Engineer: The target is a bacterial WD40 repeat domain-containing protein: MNKVAIFGKKGSIAKFDLTENKPIWVGEITPGFKPNIIGQYENYIIVFSSVWSGSKMVHCFKEDSGQLLWSRNQEILHSTMIPFVPHTHDKHMYYMASSKEVAKLSWDSGKTLFRKRFKKPLFRQYSLVIISDEVVLFSKYDAFIVNKDTGNIKPYSDFSEKLNLKELTATLGNGVSFMSSIYLTHPNPYADGGVYGGDGGGGGGGE

The starting antibody Fv, with VH and VL each numbered sequentially, is: VH: QVQLVQSGAEVKKPGASVKVSCKAFGYTFTNFQIHWVRQAPGQGLEWVGWIIPLLDKTNYAQKFQGRVTMTRDTSISTAYMELSRLRSDDTAVYYCARADPPPYGFSIWGQGTMVTVSS VL: DIQMTQSPSSVSASVGDRVTIACRASESVGNSVNWYQQRPGKAPQLLIYAAKTLHSGVPSRFSGSGSGTDFTLTINSLQPEDFATYYCQQAYYVDDTFGGGTKLEIK

Analyst: Every structure here, and every gain, loss or neutral effect, is computed rather than measured.

Engineer: Does VH p.Asn31Asp/p.Lys57Glu improve binding, or is it a liability?

Analyst: It's a severe predicted liability. VH Lys57 in CDR-H2 forms a salt bridge with target Asp108, while VH Asn31 in CDR-H1 only grazes target Gln67 and Leu68. The mutant cannot be placed reliably on the target. Repulsion between the new glutamate and Asp108 is plausible, but neither mutation is isolated.

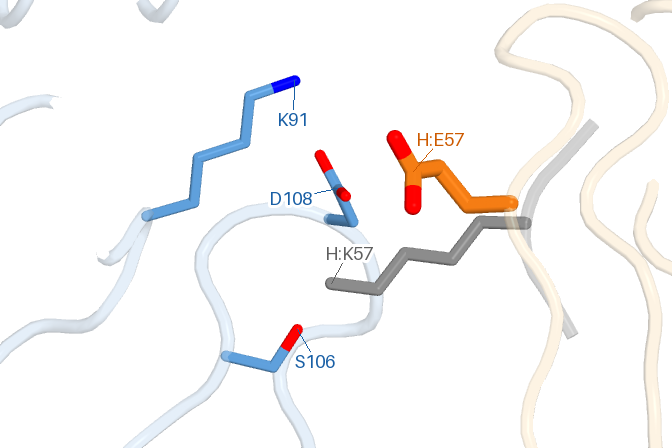
VH p.Lys57Glu near target Ser106 and Asp108, with the old side chain gray, the new one orange and target residues blue. Dashes in these pictures mark polar contacts in a single prediction; the discussion ignores those that don't recur across predictions.

Engineer: Does VL p.Asp96Glu reduce binding to the target?

Analyst: No, predicted binding holds. Either acid at this CDR-L3 position pairs with target Lys111, so the extra length seems tolerated. The starting design stays.

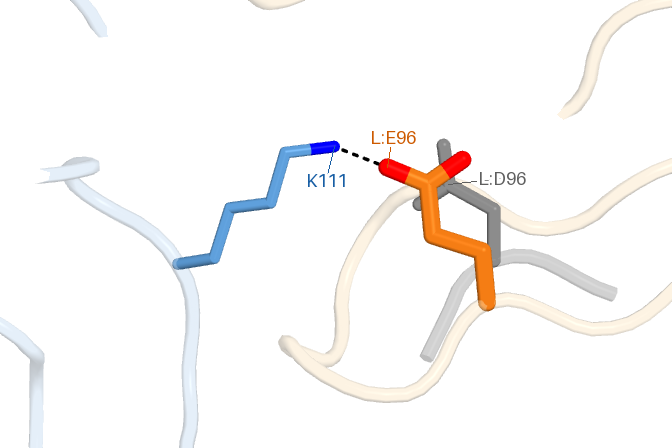
VL p.Asp96Glu beside target Lys111.

Engineer: Can VL p.Val94Asp be regarded as beneficial for engaging the target?

Analyst: No, it is predicted to be detrimental. This CDR-L3 valine rests against target Lys111 and Leu113. Aspartate keeps the lysine contact and the backbone hydrogen bond with target Thr112, but loses Leu113, whose hydrophobic side chain probably suits a charge poorly.

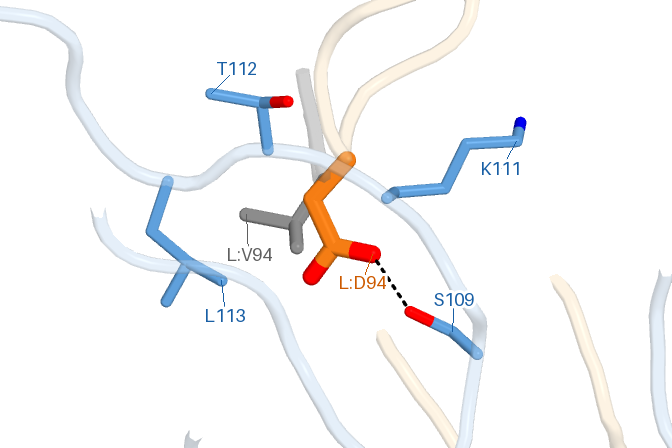
VL p.Val94Asp with target Lys111, Thr112 and Leu113.

Engineer: Does VH p.Lys57Thr/VL p.Val94Ile improve binding, or is it a liability?

Analyst: It improves predicted binding and becomes the best design so far. VH Thr57 replaces the salt bridge to target Asp108 with a hydrogen bond. VL Ile94 stays hydrophobic and retains valine's contacts, while VL Tyr92 loses hold of target Glu75. The contacts don't clearly explain the gain, and neither mutation can take sole credit.

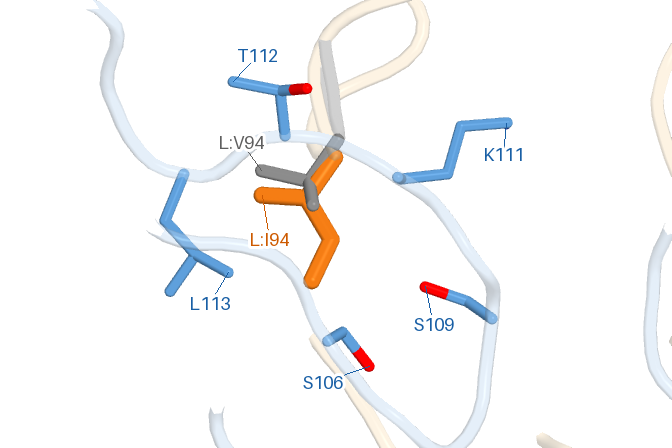
VL p.Val94Ile with target Lys111, Thr112 and Leu113.

Engineer: On that background, does VL p.Asp96Thr reduce binding?

Analyst: Yes, it sharply reduces predicted binding. Neutral threonine cannot form aspartate's salt bridge with target Lys111, and no dependable binding arrangement emerges. Since glutamate is tolerated in the starting design, the negative charge appears to be what matters.

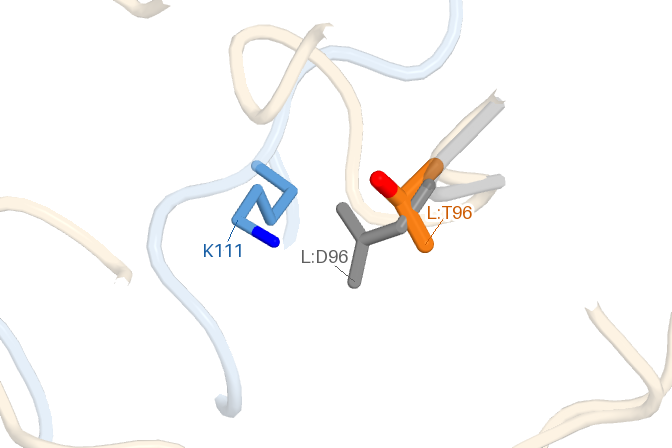
VL p.Asp96Thr laid onto the earlier design's pose, beside target Lys111.

Engineer: Can VH p.Leu54Val/VL p.Asn31Thr be regarded as beneficial?

Analyst: Yes, it is beneficial in the predictions, and both mutations carry forward. In CDR-H2, VH Leu54 lies against target Gln67, whereas the shorter valine also meets target Lys62. In CDR-L1, VL residue 31 only brushes target Asn73 and Ile76 either way. A better fit for valine is plausible, but its contribution isn't isolated.

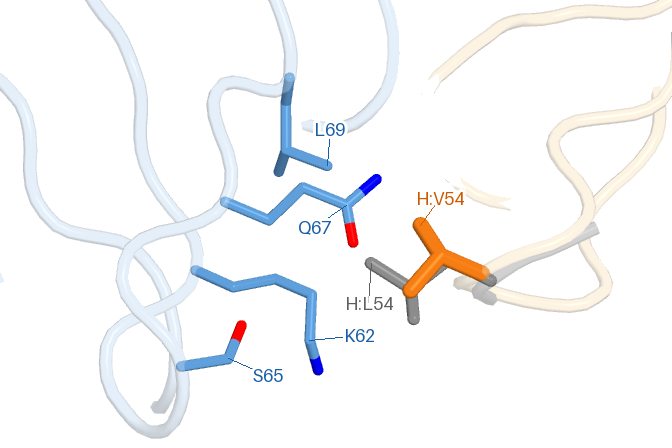
VH p.Leu54Val with target Lys62 and Gln67.

Engineer: Does VH p.Val54Tyr/p.Pro101Ala improve binding, or is it a liability?

Analyst: It's a large predicted liability. VH Tyr54 keeps target Lys62 but loses Gln67. In CDR-H3, VH Ala101 settles against target Leu68, which proline only skims. Hydrogen bonds from VH Thr30 to target Gln67 and VH Thr57 to target Asp108 disappear. Tyrosine's bulk or the loss of proline's rigidity could be unsettling the loops.

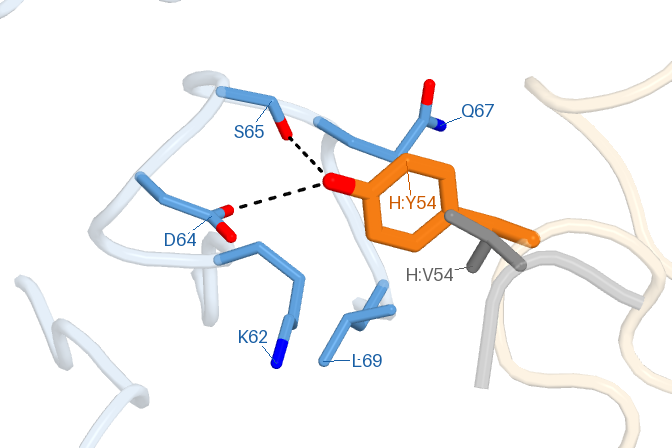
VH p.Val54Tyr with target Lys62, Gln67 and Leu69.

Engineer: Does VH p.Asn31Gln reduce binding?

Analyst: No, modelled binding holds. Both amides only graze target Gln67, suggesting a peripheral position. VL Tyr93 gains contact with target Leu113 without a clear benefit, so VH Asn31 stays.

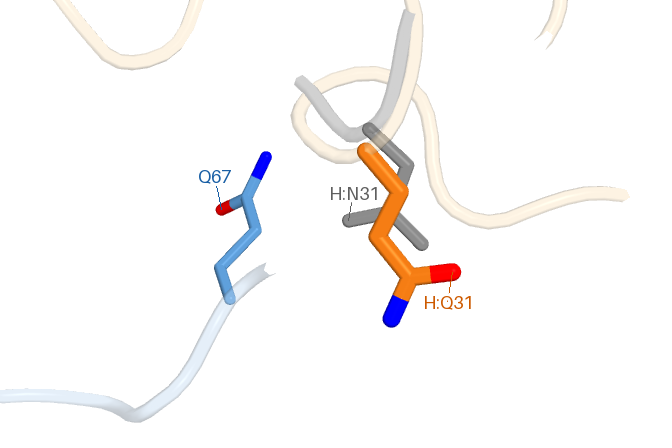
VH p.Asn31Gln beside target Gln67.

Engineer: Can VH p.Pro103Tyr be regarded as beneficial for engagement?

Analyst: Yes, it is predicted to be beneficial and joins the best design so far. This CDR-H3 proline hardly reaches target Ser71. Tyrosine hydrogen-bonds to target Asn73 and lies against both Asn73 and Ile76, so its ring and hydroxyl seem suited to this mixed polar and hydrophobic patch. VH Pro102 also gains contact with target Met57 and Arg72, and VH Thr30 gains a hydrogen bond to target Gln67.

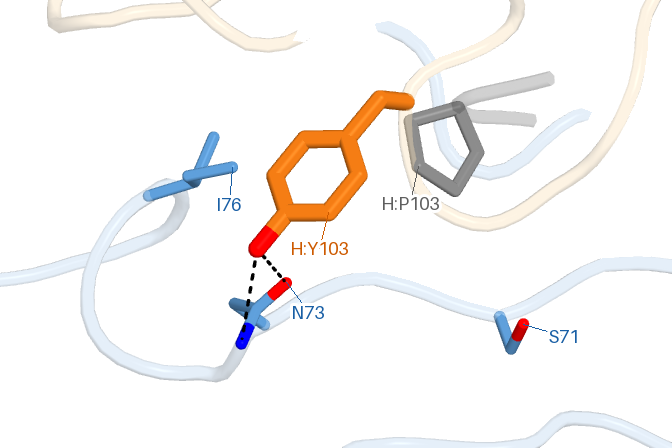
VH p.Pro103Tyr with target Ser71, Asn73 and Ile76.

Engineer: Does VH p.Ala99Glu/p.Tyr104Phe improve binding, or is it a liability?

Analyst: This CDR-H3 pair is a major predicted liability. VH Ala99 has no stable target contact, and glutamate adds a salt bridge to target Lys111. VH Phe104 still leans on target Arg72 and Lys111 and adds Trp70, but lacks tyrosine's hydrogen bond to the target Ser71 backbone. The bond from VH Thr30 to target Gln67 also goes. The new salt bridge apparently cannot make up for the other changes.

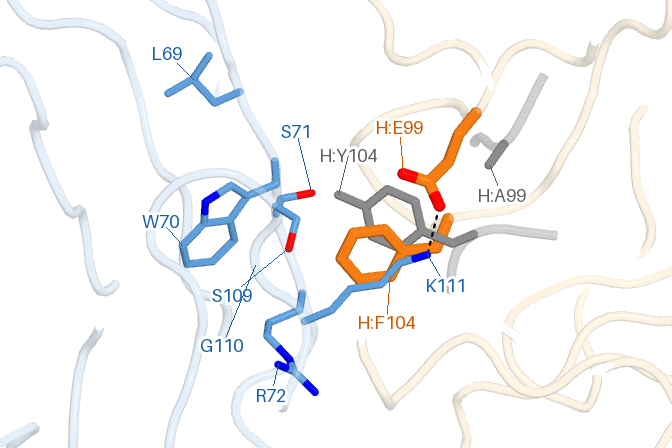
VH p.Ala99Glu/p.Tyr104Phe with target Trp70, Ser71, Arg72 and Lys111.

Engineer: Does VH p.Tyr104Phe/VL p.Asp96Glu reduce binding?

Analyst: Yes, it reduces predicted binding. VL Glu96 preserves the salt bridge with target Lys111, and VH Phe104 stays against target Arg72 and Lys111. The bond to target Ser71 is again missing, which points toward the lost hydroxyl.

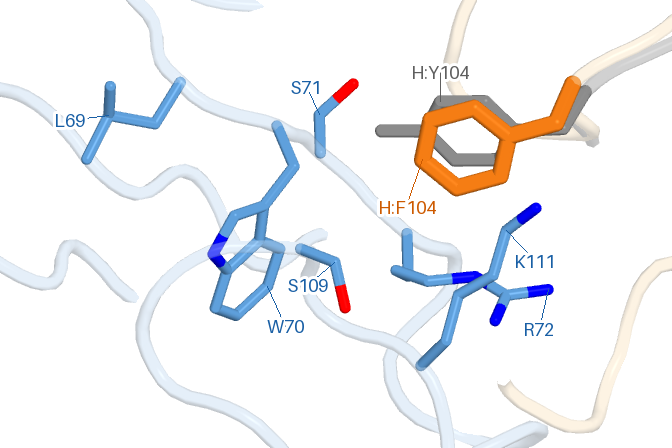
VH p.Tyr104Phe with target Ser71, Arg72 and Lys111.

Engineer: Can VH p.Tyr104Phe alone be regarded as beneficial?

Analyst: No, it is predicted to be strongly detrimental. The ring trades target Arg72 for Trp70 and loses the Ser71 bond. VL Tyr92 shifts from target Ile76 to Arg72, and VL Thr31 gains a backbone hydrogen bond to target Glu75. Every Phe104 mutant fares worse, so the hydroxyl probably anchors this loop. The contacts don't establish why the drop is smaller alongside VL Glu96.

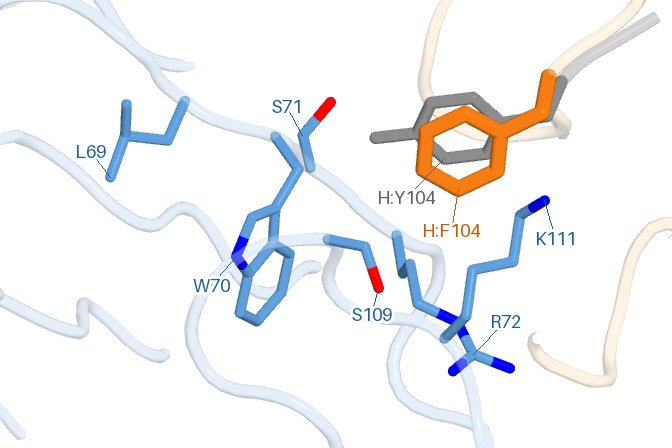
VH p.Tyr104Phe with target Trp70, Ser71, Arg72 and Lys111.

Engineer: Does VH p.Pro101His/VL p.Tyr92Leu improve binding, or is it a liability?

Analyst: It's a serious predicted liability. VL Tyr92 in CDR-L3 lies against target Ile76, Thr112 and Arg115 and hydrogen-bonds to that arginine. Leucine keeps only the backbone bond with Thr112. Where VH Pro101 skims target Ser71, histidine bonds to its backbone and meets target Trp70, while VH Tyr104 switches its bond from Ser71 to target Ser109. Lost aromatic contact or competition for Ser71 could be responsible.

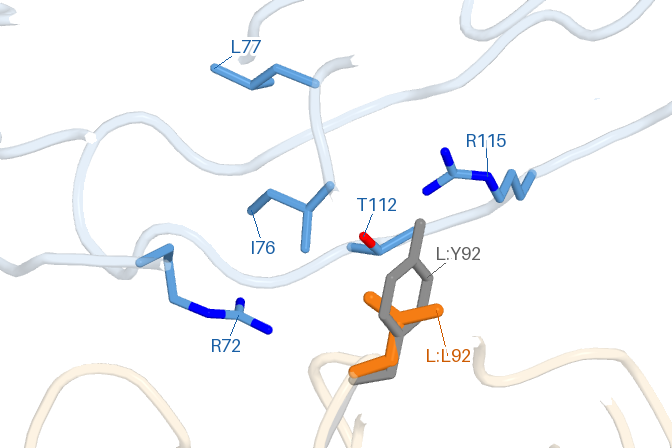
VL p.Tyr92Leu with target Ile76, Thr112 and Arg115.

Engineer: Does VH p.His35Trp/VL p.Tyr93Gln reduce binding?

Analyst: Yes, computed binding falls greatly. In CDR-H1, VH Trp35 presses on target Lys111, which histidine only brushes. In CDR-L3, VL Tyr93 covers target Thr112, Leu113 and Phe114, whereas glutamine makes only glancing contacts and misses Phe114. VL Tyr92 also loses its bond to target Arg115. The missing ring may be costly, though tryptophan's bulk could contribute.

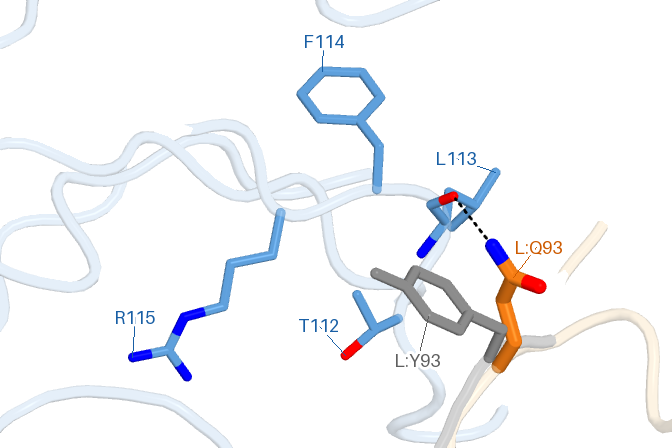
VL p.Tyr93Gln with target Thr112, Leu113 and Phe114.

Engineer: Can VH p.Leu55Asn/VL p.Tyr93Thr be regarded as beneficial?

Analyst: No, it is highly detrimental in the predictions. VH Leu55 in CDR-H2 nestles against target Lys62, Leu69 and Asp108, while asparagine scarcely reaches the latter two. VL Thr93 loses target Leu113 and Phe114. VH Ile52 also parts from target Asp108, and VH Val54 from target Lys62. Both mutations remove hydrophobic surface, a likely cause, but their effects can't be separated.

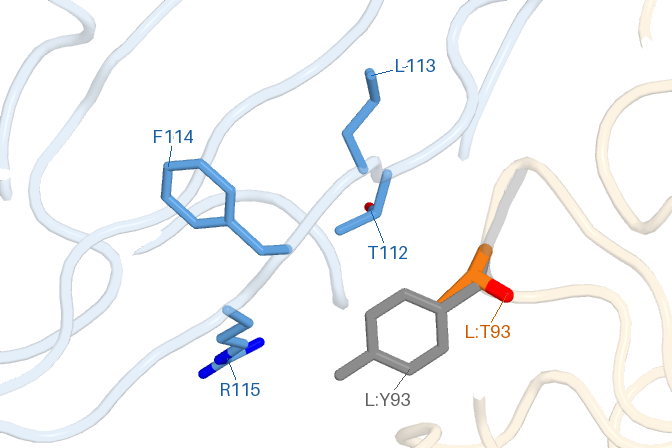
VL p.Tyr93Thr with target Thr112, Leu113 and Phe114.

Engineer: Which design comes out best overall?

Analyst: The one carrying VH p.Leu54Val/p.Lys57Thr/p.Pro103Tyr and VL p.Asn31Thr/p.Val94Ile. It is predicted to bind far better than the start, with a confidently modelled interface. Its sequence is: VH: QVQLVQSGAEVKKPGASVKVSCKAFGYTFTNFQIHWVRQAPGQGLEWVGWIIPVLDTTNYAQKFQGRVTMTRDTSISTAYMELSRLRSDDTAVYYCARADPPYYGFSIWGQGTMVTVSS VL: DIQMTQSPSSVSASVGDRVTIACRASESVGTSVNWYQQRPGKAPQLLIYAAKTLHSGVPSRFSGSGSGTDFTLTINSLQPEDFATYYCQQAYYIDDTFGGGTKLEIK

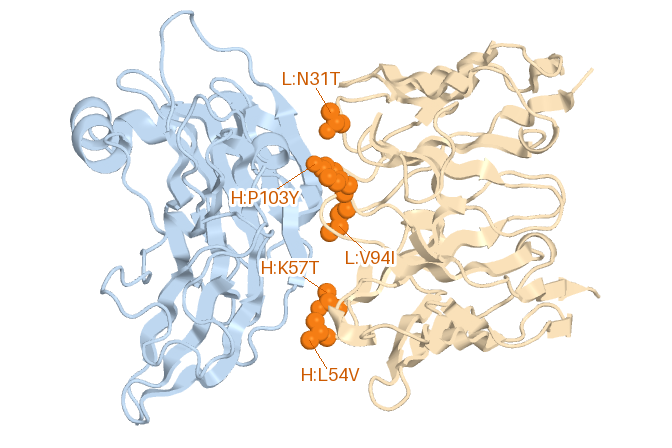
The whole final complex, with the target pale blue, the binder pale orange and side chains that differ from the start as orange spheres.

Engineer: What does this target want from a binder?

Analyst: The predictions favor a CDR-L3 lying along the target strand from Lys111 to Arg115, with backbone bonds to Thr112. That means tyrosines at VL 92 and 93, a hydrophobic residue at VL 94 against target Leu113, and an acid at VL 96 for target Lys111.

In CDR-H3, they favor VH Pro102 against target Met57 and Arg72, VH Tyr103 on target Asn73 and Ile76, and VH Tyr104 bonded to the target Ser71 backbone. In CDR-H2, hydrophobic VH Trp50, Ile52, Val54 and Leu55 cover the patch around target Lys62, Gln67, Asp108 and Ser109.

Single mutations argue against removing the hydroxyl at VH 104, neutralizing VL 96 or placing aspartate at VL 94. Paired mutations suggest, less firmly, avoiding an acid at VH 57, a bulky ring at VH 54, a polar residue at VH 55 and the loss of either CDR-L3 tyrosine.